Mutating a Minibinder Against the Mnt Regulatory Protein

The target was the regulatory protein Mnt from a Salmonella phage.

Target sequence: ARDDPHFNFRMPMEVREKLKFRAEANGRSMNSELLQIVQDALSKPSPVTGYRNDAERLADEQSELVKKMVFDTLKDLYKKTT

Starting binder sequence: NPITKAESAAIRRDTVAASTAAINAFRRLLDAERAQGPDPEAERIITRAIRRLERLKQSNLRIIRRLQ

Folding the sequences together gives this model.
Amino acid sequence: ARDDPHFNFRMPMEVREKLKFRAEANGRSMNSELLQIVQDALSKPSPVTGYRNDAERLADEQSELVKKMVFDTLKDLYKKTT
Amino acid sequence: NPITKAESAAIRRDTVAASTAAINAFRRLLDAERAQGPDPEAERIITRAIRRLERLKQSNLRIIRRLQ
């Protein structure tokens, strides 16, 4: 079996509580849940991780524009309805 | 690698489809809000979203026409 390296990861209490809740909802340990989140983030193309080509860059830009317009609109509607 | 015309057109057509679907969903939401009675703030928020999505949709359609 493979021994994975580790390092100390400090987090605010609020973040820890959110991670615990999410891990329990998914039926995983906190370590497994965190690893899944990091792996998913590292696998996605982005301005930080770089793009393989110009087509991937355009696809990311266009999809993020639509997502942002929809998300911000729904967020504003929920915020208004207190 | 530089983007090809075919790749650009395909991505922009998909964005047009996504924009159209979002516009249609917001128009249905606007109809539902109006049926519940006047809510000018909700109407402004939804109408602004439709306008922004329509502008993005038209921008992509313009580019697609130029790529043909």

All structures and effects on binding described here came from computation rather than measurement.

The first variant, N1S/T47I, ranked about the same as the starting design, which remained the template for further mutations. In the binder's opening loop, S1 kept the hydrogen bond that N1 had made with target D54. This bond joined backbone to backbone, so it needed no particular side chain. Position 47, in binder helix 2, had no consistent target contact as either threonine or isoleucine. A salt bridge appeared between binder R48 and target D76, but brought no net gain.

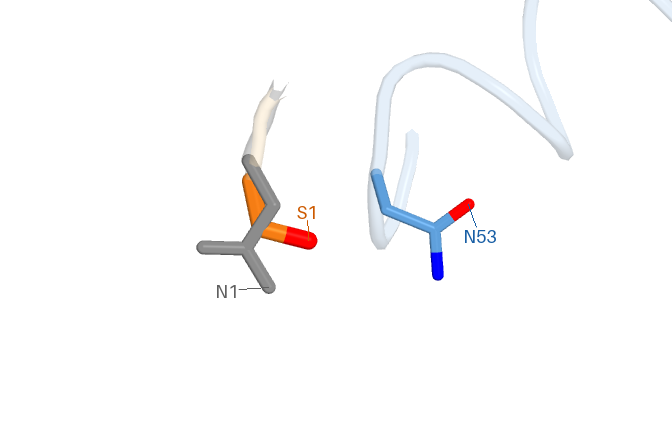
N1S near target N53, with the old side chain in gray, the new one in orange and the target in blue. Here and below, any dashes link polar atoms that lie close in one sampled model; the text goes by what most predictions agree on, which may be fewer bonds.

T15N/S19W was predicted to impair binding severely. In helix 1 of the template, T15 rested against target Q62, and S19 just grazed target V66. The variant could not be placed on the target with confidence, so its contacts were unknown. Tryptophan may have been too bulky, or asparagine a poor substitute for threonine in the helix, but the two effects could not be separated.

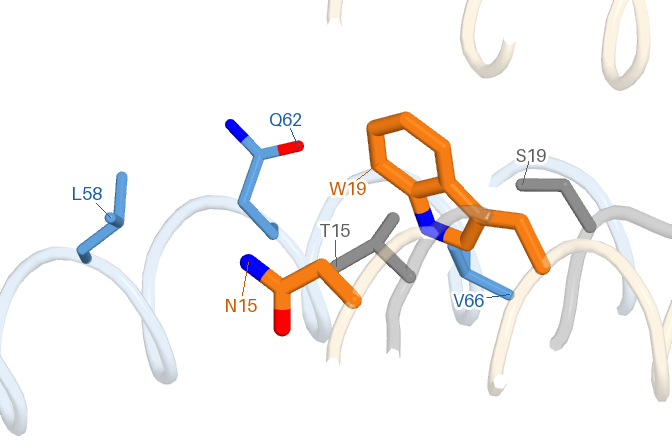
T15N and S19W with target L58, Q62 and V66.

The single mutation I11F ranked far worse. From binder helix 1, I11 had nestled against target A55, L58 and A59, and with phenylalanine no reliable complex emerged. Both side chains are hydrophobic, so the likely problem was shape: a broad, rigid ring may not fit where isoleucine lay close to the target's small alanines.

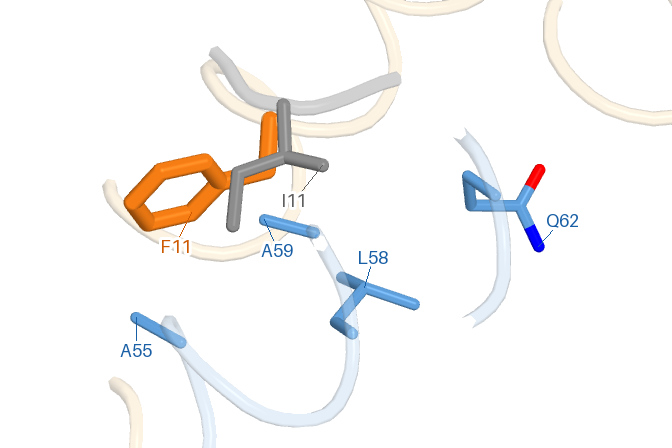
I11F with target A55, L58, A59 and Q62.

With A22H, predicted affinity was higher, and this variant became the template. The alanine in binder helix 1 had scarcely reached target V70, whereas histidine lay against it. The larger side chain probably filled spare room at the interface, where the flat face of its ring could cover part of the nonpolar valine.

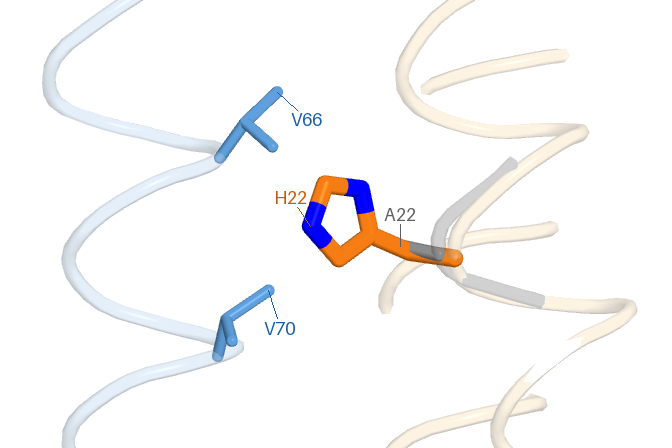
A22H with target V66 and V70.

I3V/S19H ranked far below the new template. I3, in the binder's opening loop, had contacted target D54, A55 and L58, while binder S19 lay at the edge of target V66. No dependable binding arrangement was found for the variant. Valine may have covered too little of the target, or histidine, like tryptophan before it, may have crowded position 19.

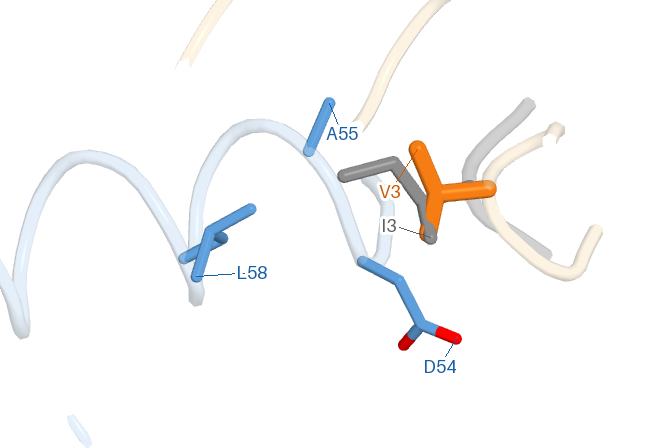
I3V with target D54, A55 and L58.

For I3L/R12T, predicted affinity was much lower. The mutations altered both the loop isoleucine and R12 of binder helix 1, each of which had leaned on target L58, and the binder's placement became uncertain. Leucine branches differently from isoleucine, and threonine lacks arginine's long aliphatic stem, so either could have spoiled the fit around that target leucine.

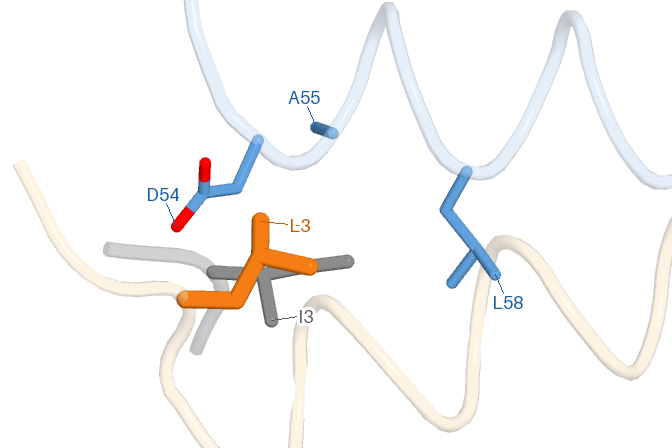
I3L with target D54, A55 and L58.

F26K/L29I was predicted to impair binding greatly. Farther along binder helix 1, F26 had covered target V70 and T73, while L29 only brushed target L77 and Y78. The variant gave no trustworthy complex. Replacing an aromatic ring with a charged lysine on a largely nonpolar surface was a plausible cause, although L29I may have contributed.

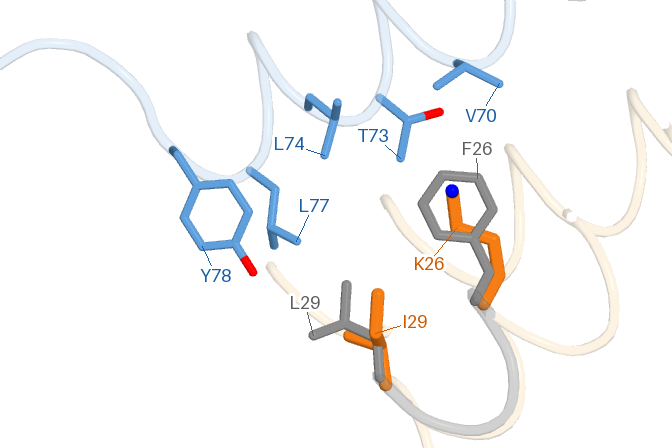
F26K and L29I with target V70, T73, L74, L77 and Y78.

N1S/I11F ranked far worse. In the template, N1 made its backbone bond to target D54, and I11 met target A55, L58, A59 and Q62. The variant's contacts could not be assigned reliably. Because I11F alone had produced the same result, the phenylalanine was the likelier cause.

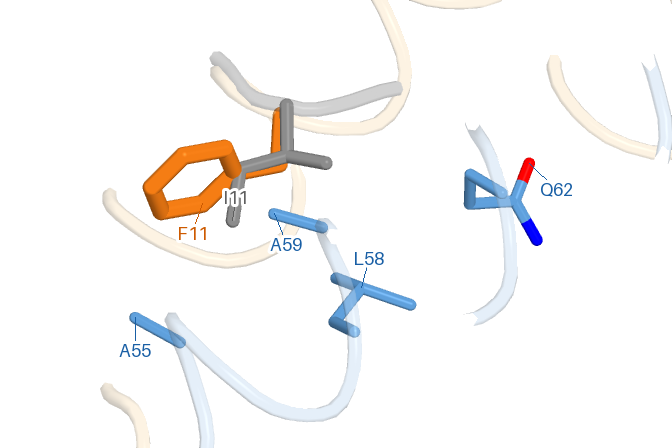
I11F with target A55, L58, A59 and Q62.

P2T/H22A lowered predicted affinity. At binder loop position 2, threonine made only glancing contact with target D54, as proline had. Restoring alanine at position 22 gave up most of the contact with target V70, and binder E7 also lost its contact with target A55. The result agreed with the earlier benefit of histidine, though removing proline may also have loosened the loop.

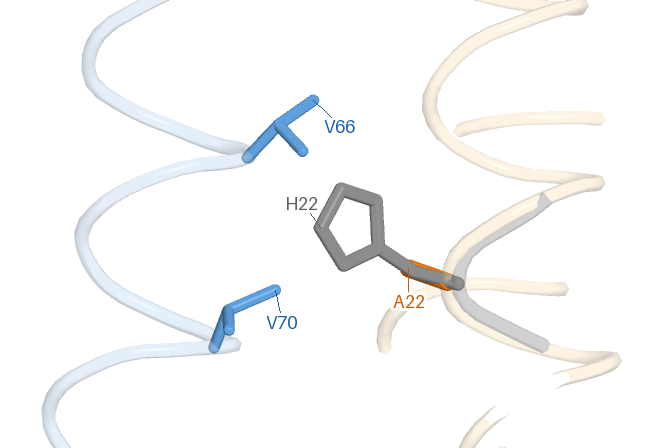
H22A with target V66 and V70.

Predicted affinity fell sharply with H22M/L56V. Binder H22 had rested on target V70, and L56, in helix 2, on target L65 and M69. The variant had no well-defined position on the target. Valine is shorter than leucine and less favorable in a helix, while flexible methionine may have been a poor replacement for a ring, so either mutation could have been responsible.

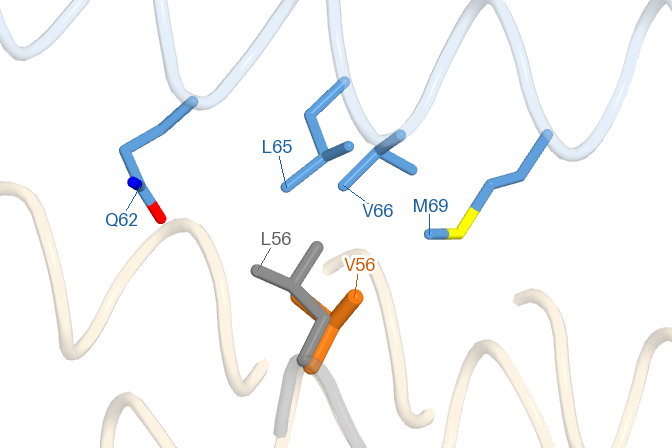
L56V with target Q62, L65, V66 and M69.

H22Q/A42L ranked worse. Glutamine still reached target V70, and L42 in binder helix 2 lay against target K80, where alanine had only skimmed L77 and K80. Binder T15 gained a hydrogen bond to target Q62, but binder F26 lost contact with target V70. That loss of nonpolar contact may have outweighed the additions.

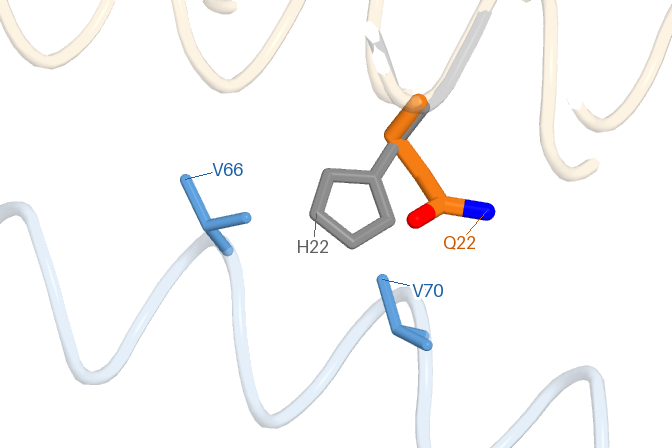
H22Q with target V66 and V70.

N1S/A9I was predicted to improve binding, and both mutations joined H22 in the template. Binder S1 preserved the backbone bond to target D54, and position 9 in helix 1 made no lasting target contact before or after. The contacts therefore did not explain the gain, and neither mutation had been tested alone.

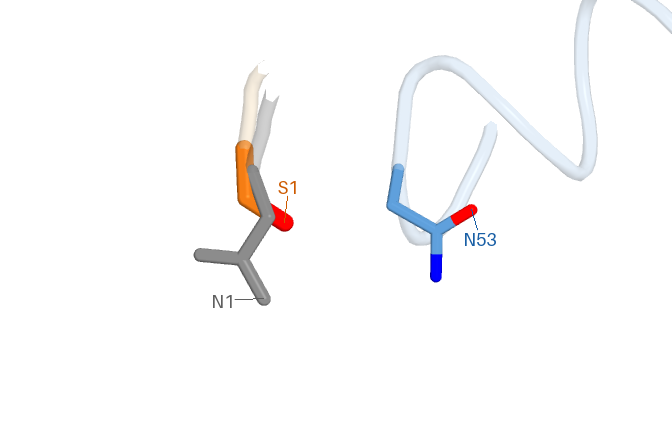
N1S near target N53.

Against this template, I11F/T15L ranked far worse. Binder I11 had sat against target A55, L58 and A59, and binder T15 against target Q62, but the variant yielded no convincing complex. Every variant containing F11 had behaved this way, so the result said little about leucine at position 15.

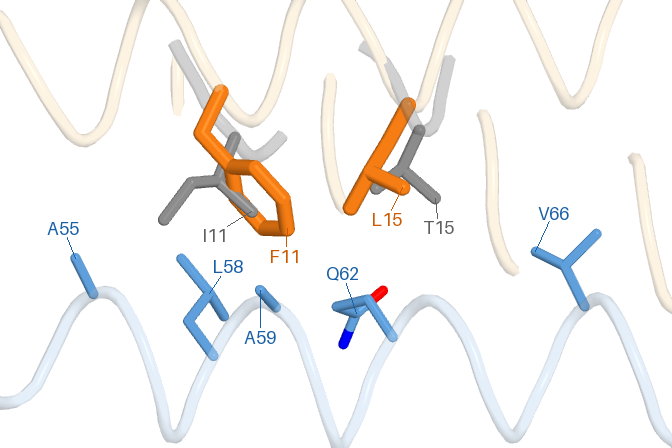
I11F and T15L with target A55, L58, A59, Q62 and V66.

R52T on its own was predicted to impair binding. At this site in binder helix 2, both arginine and threonine touched target M69, and the variant even gained a hydrogen bond from binder T15 to target Q62. The contacts alone thus did not account for the decline. Arginine's long side chain may have covered the methionine more fully, or supported the helix better than beta-branched threonine.

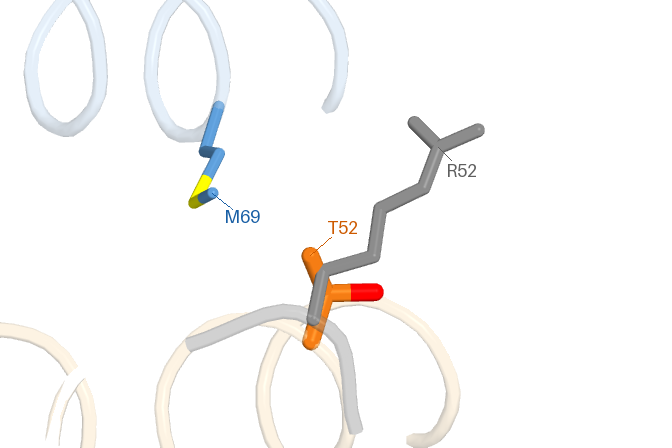
R52T with target M69.

I45L/A49N had much lower predicted affinity. In binder helix 2, L45 retained isoleucine's contacts with target D76 and L77 but lost T73. Binder N49 stayed against target T73, as alanine had, and added a hydrogen bond to it. Elsewhere, binder T15 hydrogen-bonded to target Q62, and binder F26 and E41 reached target L74 and K80, respectively. These additions did not rescue the variant. Burying a polar amide in place of a small methyl group may have cost more than its hydrogen bond returned, or leucine may have fitted less well.

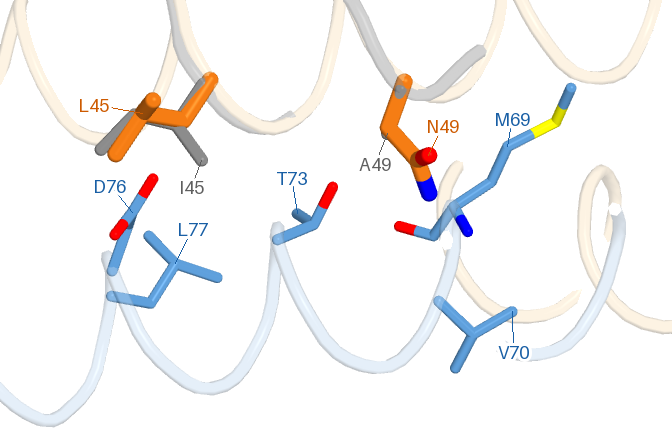
I45L and A49N with target M69, V70, T73, D76 and L77.

I3R/F26M ranked far worse. Binder I3 had lain against target D54, A55 and L58, and binder F26 against target V70 and T73. With both replaced, the binding geometry was unresolved. Arginine might have paired with the nearby aspartate, but the result suggested that any such benefit could not offset losing the isoleucine, the aromatic ring or both.

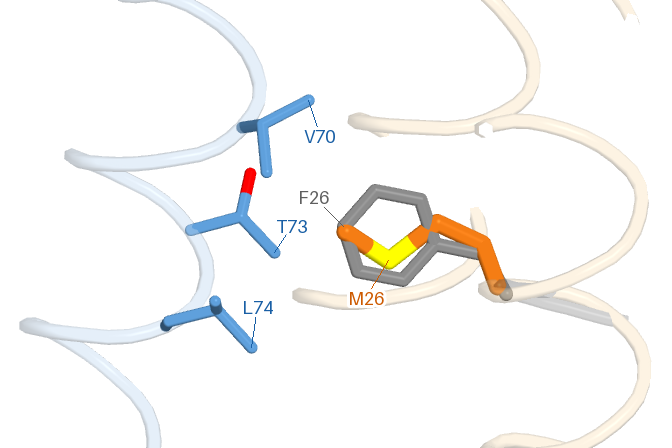
F26M with target V70, T73 and L74.

With S1N/H22A, predicted affinity was lower. The backbone bond from binder position 1 to target D54 persisted, while binder A22 again made only marginal contact with target V70. This matched the other comparisons of alanine and histidine, although an effect of S1N could not be excluded.

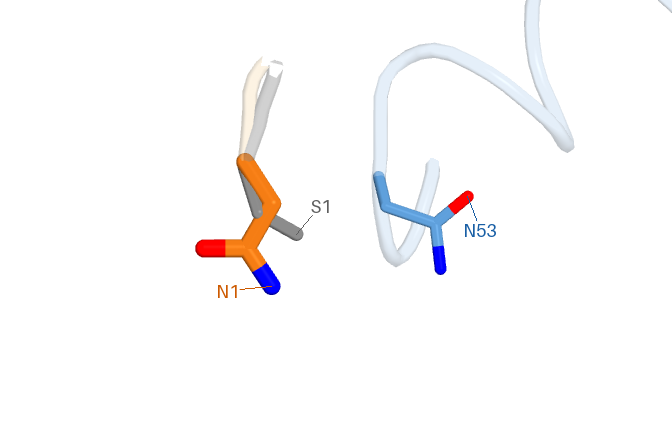
S1N near target N53.

A42K/I46L ranked slightly better and became the template. In binder helix 2, K42 settled against target L77, which alanine had hardly reached, and L46 kept isoleucine's contact with the same residue. Lysine's aliphatic stem may have added nonpolar coverage while leaving its charge in water, but the small gain could not be assigned to either mutation.

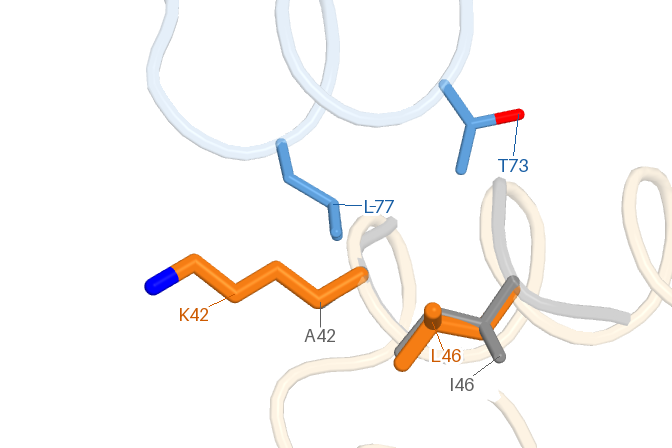
I46L and A42K with target T73 and L77.

This variant was the best design overall, carrying N1S/A9I/A22H/A42K/I46L. It ranked far better than the starting design, and its interface was predicted with moderate confidence.

Final binder sequence: SPITKAESIAIRRDTVAASTAHINAFRRLLDAERAQGPDPEKERILTRAIRRLERLKQSNLRIIRRLQ

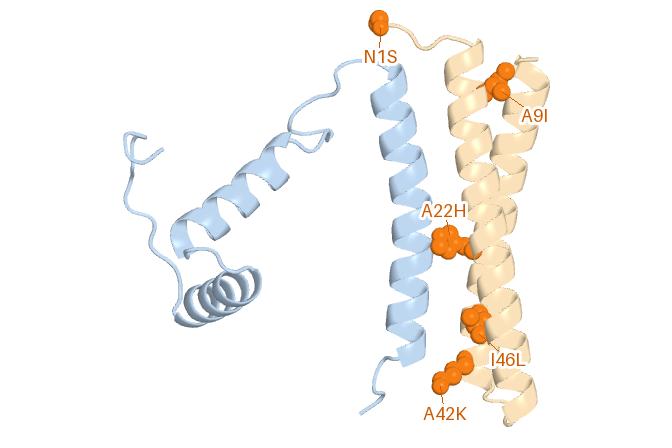
The whole final complex, with the target in pale blue, the binder in pale orange and side chains that differ from the start as orange spheres.

For this target, the predictions favored two binder helices presenting closely fitted, mostly nonpolar surfaces along the stretch from target D54 to L77. At one end, they favored isoleucines at binder positions 3 and 11 around target A55 and L58, supported by binder E7, R12 and a backbone bond from position 1. In the middle, binder T15 and N60 met target Q62, while the long side chain of binder R52 and the leucines at 53 and 56 gathered around target M69. Beyond them, the preferred design placed the rings of H22 and F26 on target V70, the small A49 on target T73, and the aliphatic portions of K42, I45 and L46 on target L77.

The predictions argued most directly against phenylalanine at binder position 11, threonine at 52 and a return to alanine at 22. Paired mutations gave less certain warnings against bulky residues at 19, a shorter side chain at 56, a polar amide at 49, and replacing I3 or F26. Extra hydrogen bonds or a salt bridge did not by themselves signal higher predicted affinity. The best-supported gain came from extending a small side chain toward a nearby hydrophobic target residue while preserving the existing fit.